Changing a Minibinder Against a Bacteroidota Polyketide Cyclase

The target is a Bacteroidota protein annotated as polyketide cyclase / dehydrase and lipid transport.

Target sequence: MAKPLEIVSKITKNNCMDSQLYAFVSDFRNFAAMVPEEHRDKAQFSEHSVTIQVMQSIQVSLQIIEEEPYKLIKLGSEQSKEFCIWIQLKQVAPYDTRIRITLHAEIPMMAKMFAKGKLQTFVDGFADALAQIPVYAFQGNNLN

Starting binder sequence: MSIKKLRIMMMKSLMDLLEIMVIVIDYNENGLSDEEVGEIVKEVSAAMNPIIEELEEEEEEEEQ

Here is the predicted structure of the unmutated complex.
Amino acid sequence: MAKPLEIVSKITKNNCMDSQLYAFVSDFRNFAAMVPEEHRDKAQFSEHSVTIQVMQSIQVSLQIIEEEPYKLIKLGSEQSKEFCIWIQLKQVAPYDTRIRITLHAEIPMMAKMFAKGKLQTFVDGFADALAQIPVYAFQGNNLN
Amino acid sequence: MSIKKLRIMMMKSLMDLLEIMVIVIDYNENGLSDEEVGEIVKEVSAAMNPIIEELEEEEEEEEQ
Repeated sequence: MAKPLEIVSKITKNNCMDSQLYAFVSDFRNFAAMVPEEHRDKAQFSEHSVTIQVMQSIQVSLQIIEEEPYKLIKLGSEQSKEFCIWIQLKQVAPYDTRIRITLHAEIPMMAKMFAKGKLQTFVDGFADALAQIPVYAFQGNNLN
Repeated sequence: MSIKKLRIMMMKSLMDLLEIMVIVIDYNENGLSDEEVGEIVKEVSAAMNPIIEELEEEEEEEEQ
């Protein structure tokens, strides 16, 4: 009986082109480097999805379910049809791409206040993290 | 320095997300009490905090 929550992040900025940031976030294998190597077996990344084993019997997955090149990626979850995340990009000048994260979730009434705070921290933190991706990570052969 | 800090930021964000997604998933299947919500938060935190602490230690030390 809960109504879906909508949580919207602050707007952040990366000093890149929208095509660069879009290419990064539209291939989830780019996020694999964020997980320390000794823990990577807990997550499986593919171009369009990630699956994480959280507890003995619970998996969490996110999939790219909609894309608008350079502007928008929509994530969904097989485990909850009401759970969606949008990554919105808007280039406002050369090397100035603005970022906003929007999240929808159906949350049990009893957990709603706790969940709002955690989800707000998540969307703001994720927007901050995307703003901090360095230029060399946008090159396809990343390497050092 | 910045890639290690980015990893810490991403792992902290992932922890927040996972706490809520597990609650959402378990609620959709079973319903939840206040005690069950609290237990989920503790278990996700117990899994994620060691990873975050290792990354924070590595950033501070910068050893090979």

Every structure and binding outcome here is computed, and none is measured.

We begin with Arg7Lys + Glu19Pro + Ile51Val. In the binder's first helix, Arg7 hydrogen-bonds to the backbone of target Ala33, and Glu19 forms a salt bridge with target Lys118. Ile51, in the second helix, touches target Pro36 and His39. Predicted binding is essentially unchanged, so the starting design remains the current lead. The hydrogen bond and salt bridge disappear, and Val51 keeps only His39, suggesting that the lost contacts are dispensable here.

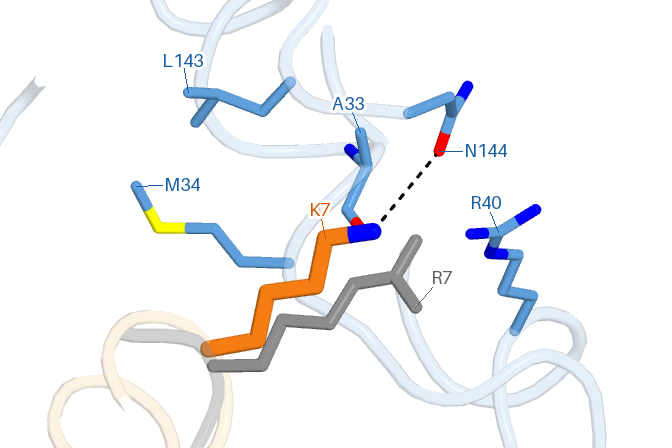
Arg7Lys near target Ala33, Met34 and Arg40, with the old side chain gray, the new one orange and target residues blue. Only one of the repeated predictions is pictured each time, with dashes for its possible hydrogen bonds; the text counts only contacts that most of the models share.

Next comes Arg7Asn + Met11Leu + Asp16Gln. In the first helix, Arg7 and Met11 both touch target Met34, and Asp16 pairs with target Lys118. Computed binding goes down sharply, and we discard the mutant. No reliable pose emerges, so although glutamine cannot form a salt bridge, we cannot assign blame.

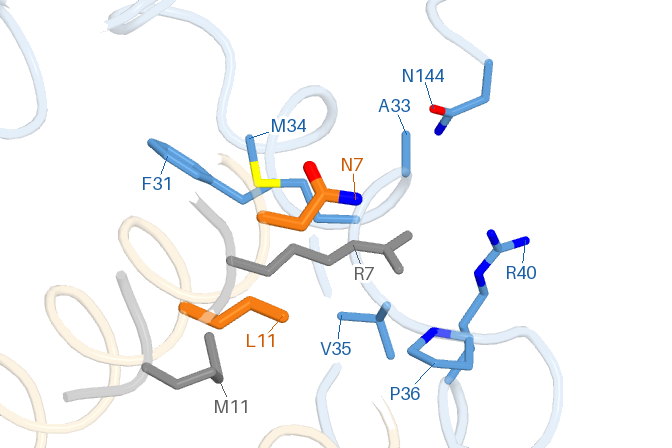
Arg7Asn + Met11Leu near target Ala33, Met34, Val35 and Pro36.

Met10Phe alters a first-helix residue nestled among target Phe31, Met34, Phe126 and Ala129. This mutant is predicted to bind more tightly and becomes the current lead. Phe10 touches Phe31 and Met34, while farther along, binder Ile23, Val24 and Tyr27 gain contacts. A rigid aromatic ring probably suits this greasy patch better than flexible methionine.

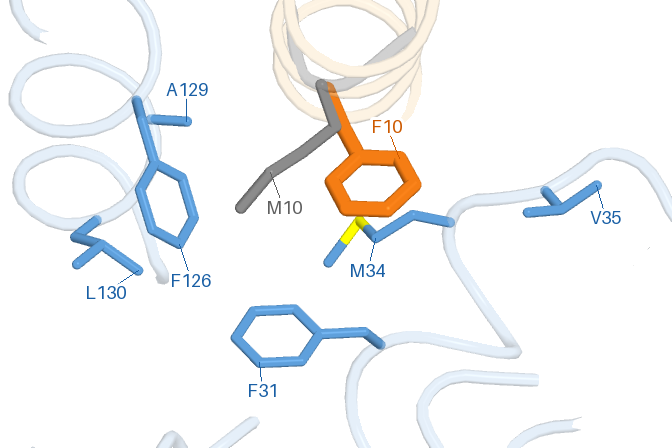
Met10Phe among target Phe31, Met34, Phe126 and Ala129.

Now consider Arg7Gln + Asp16Glu + Asp34Leu. Arg7 lies near the like-charged target Arg40, Asp16 meets target Lys118 and Phe122, and second-helix Asp34 has no lasting contact. Predicted binding is improved, and all three changes carry forward. Gln7 keeps the backbone hydrogen bond without the positive charge, Glu16 keeps the salt bridge and also reaches target Thr121, and Leu34 grazes target Met110. Less repulsion and longer reach may both help, but neither is tested alone.

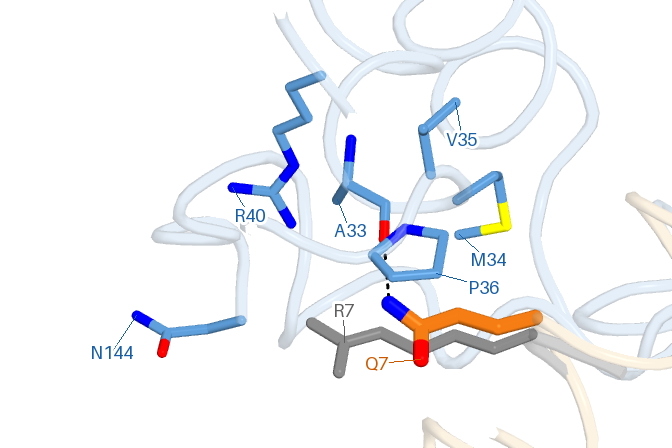
Arg7Gln near target Ala33, Met34 and Arg40.

In Ser13His + Glu54Ser, the outgoing first-helix serine hydrogen-bonds to the backbone of target Phe122 and Phe126, while the second-helix glutamate sits near the like-charged target Glu38. The pair is predicted to diminish binding, and we keep the current lead. His13 bonds to the backbone of target Gly125 and Ser54 to Glu38, but the binder shifts and its Leu6 loses contacts. Histidine may be too bulky so close to the target helix, though either change could be responsible.

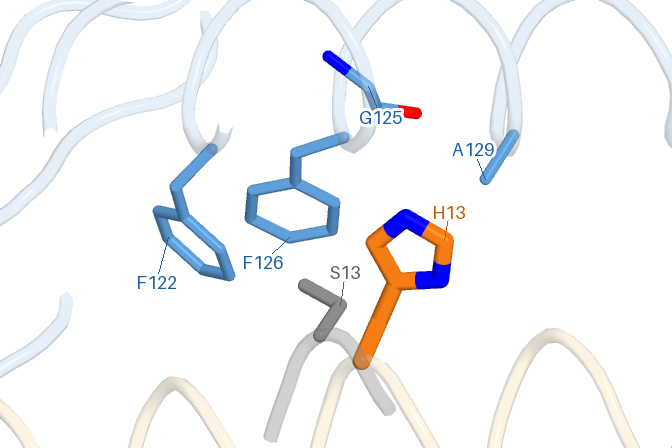
Ser13His beside target Phe122, Gly125 and Phe126.

Leu6Ile + Met11Tyr stays within the first helix. Leu6 rests against target Met34, Ala129, Gln132 and Ile133, and Met11 against target Val35 and Pro36. Predicted binding is greatly reduced, so neither change stays. Ile6 retains only Gln132, while Tyr11 trades Val35 for a hydrogen bond to target His39. Lost hydrophobic packing plausibly outweighs that new bond.

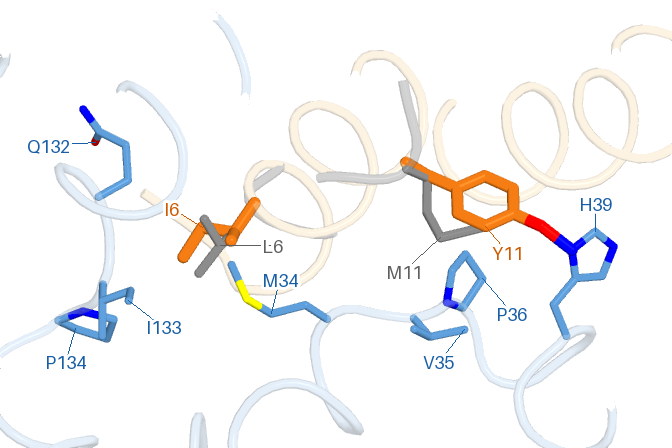
Leu6Ile + Met11Tyr near target Met34, Pro36, His39 and Gln132.

With Met9Val, we shorten a first-helix side chain lying along target Asp128, Ala129 and Gln132. Computed binding holds about level, and methionine stays. Valine keeps Asp128 and Ala129, so the extra reach to Gln132 apparently matters little.

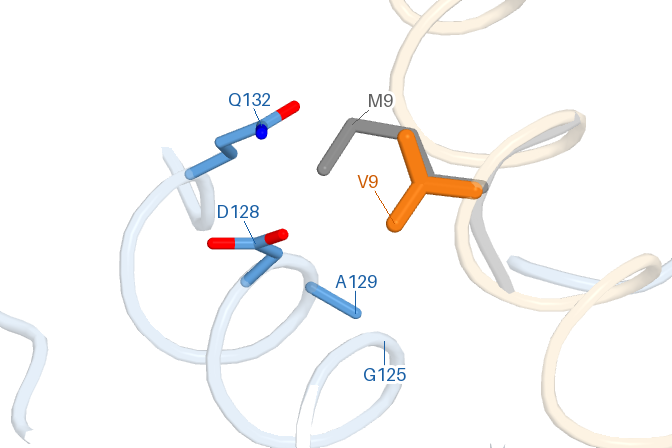
Met9Val beside target Asp128, Ala129 and Gln132.

Val44Leu enlarges a second-helix residue that touches target Val54. Predicted binding is about the same, and the current lead stands. Leucine meets that same valine, so its extra carbon seems to find nothing new.

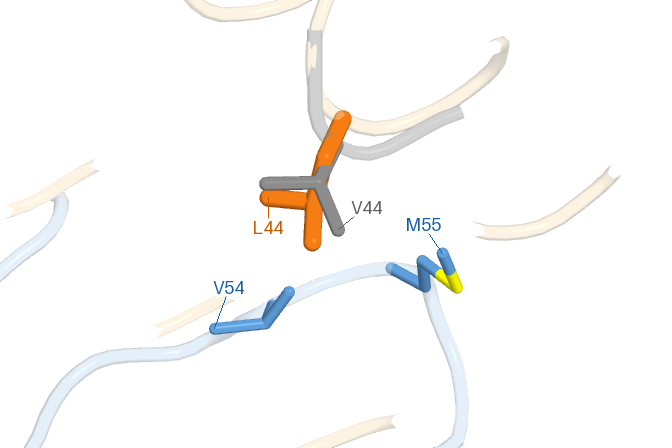
Val44Leu near target Val54 and Met55.

Take Glu16Lys + Ile51Thr + Glu58Gln. Glu16 pairs with target Lys118, while in the second helix Ile51 touches target Pro36 and His39, and Glu58 lies near target Glu38. The mutant is predicted to bind far more weakly and is dropped. Thr51 keeps its neighbors and Gln58 has no steady partner, but Lys16 now faces another lysine. Turning attraction into repulsion is the likeliest cause, although it is not isolated.

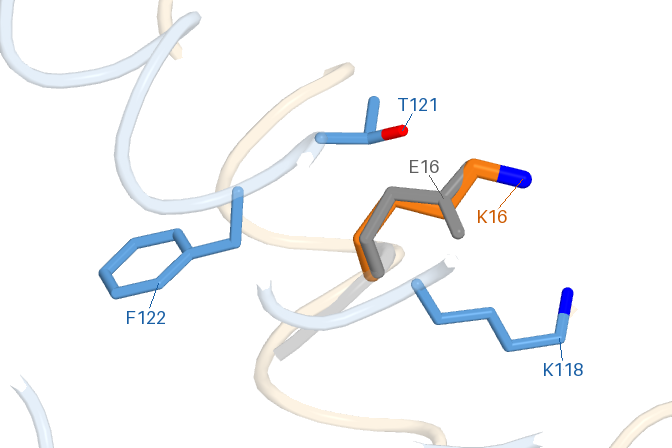
Glu16Lys beside target Lys118, Thr121 and Phe122.

Glu54His revisits the binder glutamate beside target Glu38. This change is predicted to destabilize the complex severely, so glutamate stays. His54 hydrogen-bonds to Glu38 and touches target Pro36, but the pose moves and binder Leu6, Gln7 and Met9 lose contacts. Both replacements at position 54 bond to Glu38 in a shifted pose, hinting that this attraction draws the binder out of a better arrangement.

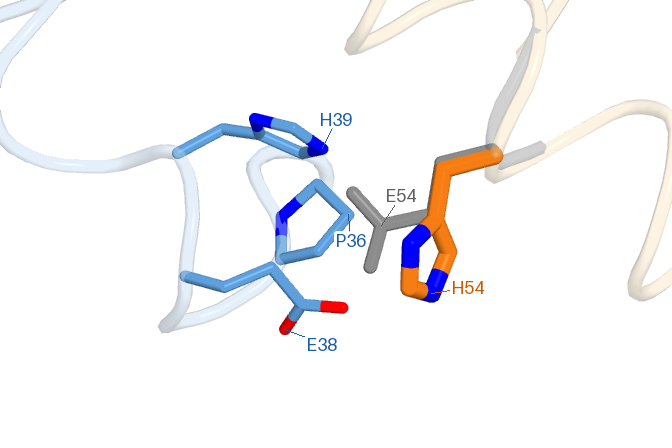
Glu54His near target Pro36, Glu38 and His39, with the old binder laid onto the new pose.

Asp26Gly + Glu43Gln removes two negative charges. First-helix Asp26 has no regular partner, and second-helix Glu43 touches target Met55. Computed binding goes up, giving us a new current lead. Gly26 just brushes target Ile58, Gln43 keeps Met55, and binder Ile23 and Ile25 gain hydrophobic contacts as some others fade. Shedding charge beside nonpolar surface may help, but we cannot divide the credit.

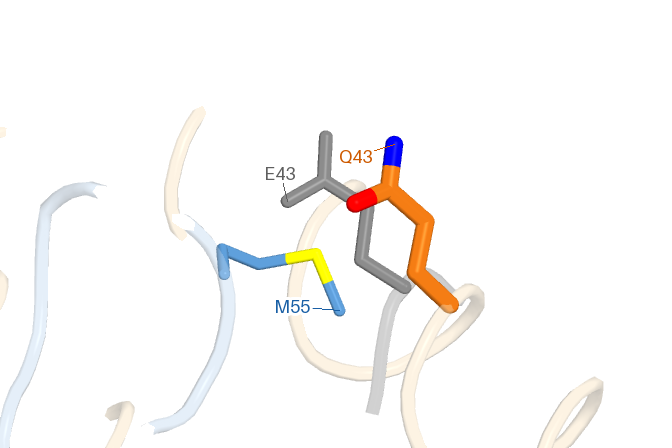
Glu43Gln next to target Met55.

Ile51Tyr places a ring where the second helix meets target His39. Predicted binding is reduced, and we retain isoleucine. Tyr51 finds no stable contact, and binder Leu55 loses target Pro36. Since the smaller valine and threonine both stayed in contact here, tyrosine may simply be too large.

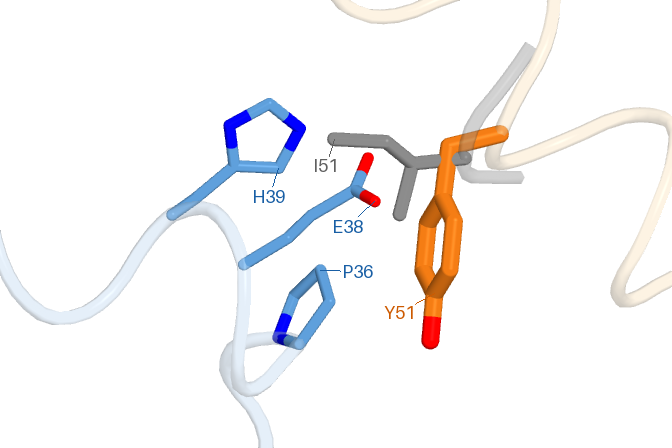
Ile51Tyr near target Pro36, Glu38 and His39.

At the start of the first helix, Ile3Leu swaps a residue touching target Leu143. There is no appreciable change in predicted binding, so the current lead holds. Leu3 only skims target Tyr136, suggesting that this edge contributes little.

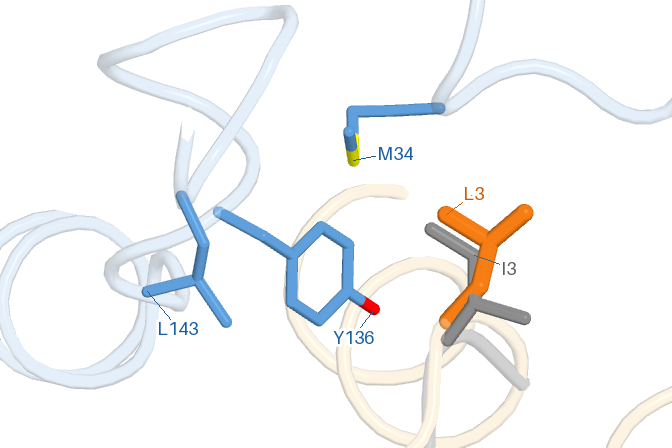
Ile3Leu near target Tyr136 and Leu143.

Ile20Trp takes us to the middle of that helix, where isoleucine sits against target Lys118, Leu119 and Phe122. Computed binding goes down steeply, and the mutant is set aside. Tryptophan keeps Leu119 and reaches target Ile107 and Ala115, but gives up Lys118 and Phe122. Its broad ring probably cannot fit where isoleucine does.

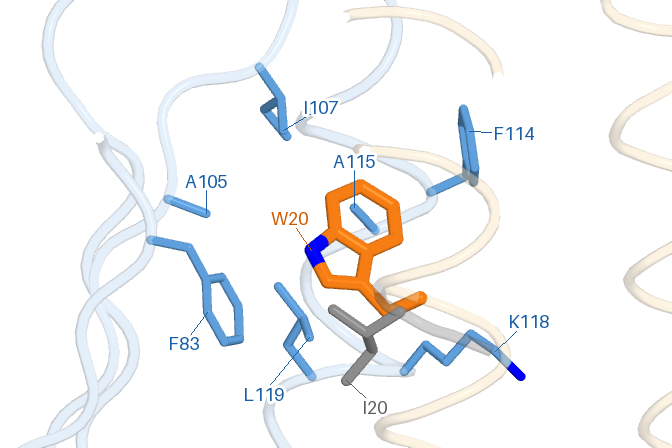
Ile20Trp among target Ile107, Ala115, Lys118 and Leu119.

Met1Gln alters the binder's N-terminal loop, where methionine touches target Gln132. Predicted binding is effectively unchanged, and we keep methionine. Glutamine makes no persistent contact, which seems to cost little at a presumably mobile chain end.

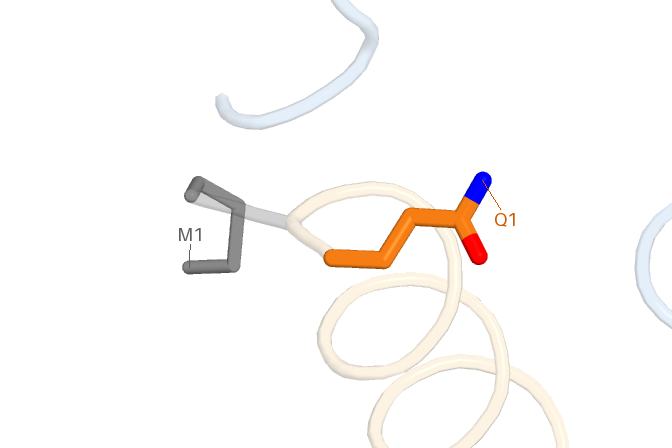
Met1Gln, with the old binder laid onto the new pose and no target residue close enough to draw.

Tyr27Leu sits near the end of the first helix, where tyrosine leans on target Pro108. The change is predicted to boost binding, and this mutant becomes the current lead. Leu27 keeps Pro108 and adds target Met110, while binder Asn28 gains Pro108 and Ile20 gains target Phe83. A smaller, fully nonpolar side chain may let the helix settle against this hydrophobic loop region.

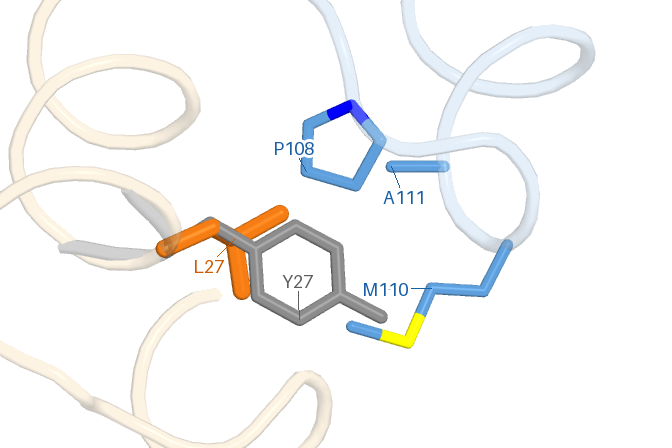
Tyr27Leu beside target Pro108, Met110 and Ala111.

In Met21Leu + Glu59Leu, first-helix Met21 contacts target Val60, Leu62 and Phe83, while second-helix Glu59 has no steady partner. Computed binding stays about where it was, so neither change is adopted. Leu21 keeps the same neighbors and Leu59 finds none, consistent with a like-for-like swap and a change outside the interface.

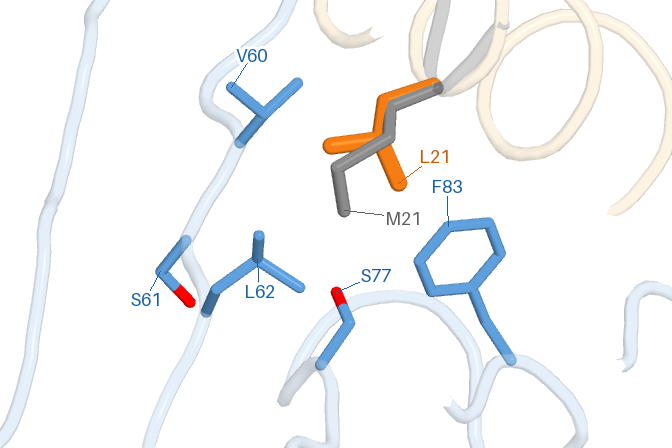
Met21Leu among target Val60, Leu62 and Phe83.

The best design overall is therefore the Tyr27Leu mutant, carrying Arg7Gln + Met10Phe + Asp16Glu + Asp26Gly + Tyr27Leu + Asp34Leu + Glu43Gln. It is predicted to bind far more tightly than the starting design, with a confidently modelled interface.

Final binder sequence: MSIKKLQIMFMKSLMELLEIMVIVIGLNENGLSLEEVGEIVKQVSAAMNPIIEELEEEEEEEEQ

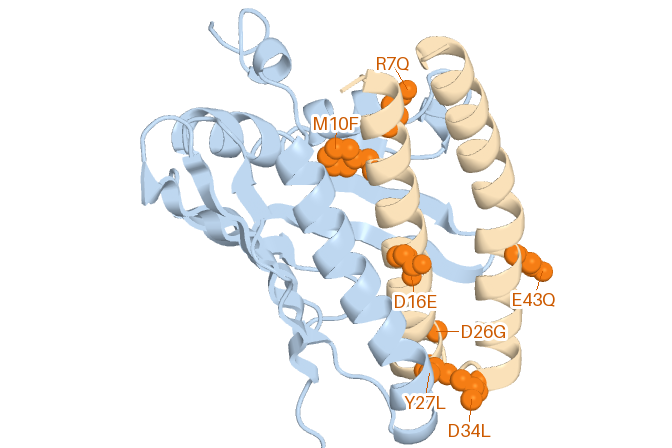
The whole final complex, with the target pale blue, the binder pale orange and side chains that differ from the start as orange spheres.

So what does this target want? The predictions favor a long, largely hydrophobic first helix that carries most of the interface. At one end, they favor leucine at binder position 6 and phenylalanine at 10, which in the final model both contact target Met34, Ala129 and Ile133. In the middle, they favor medium-sized nonpolar residues: Leu17 and Ile20 against target Phe83 and Phe122, and methionine or leucine at 21. At the far end, leucine at 27 suits target Pro108 and Met110.

The favored polar residues, judged from combined changes, are neutral glutamine at binder position 7, small serine at 13 against the target backbone, and glutamate at 16 facing target Lys118. The second helix contributes more lightly, with a compact side chain preferred at 51, while positions 1, 3, 9 and 44 tolerate the swaps tried. The predictions argue against large rings at 20 and 51, against replacing Glu54 to bond with target Glu38, and probably against positive charge at 16. A new hydrogen bond appears to be a poor trade when it comes at the cost of the first helix's packing.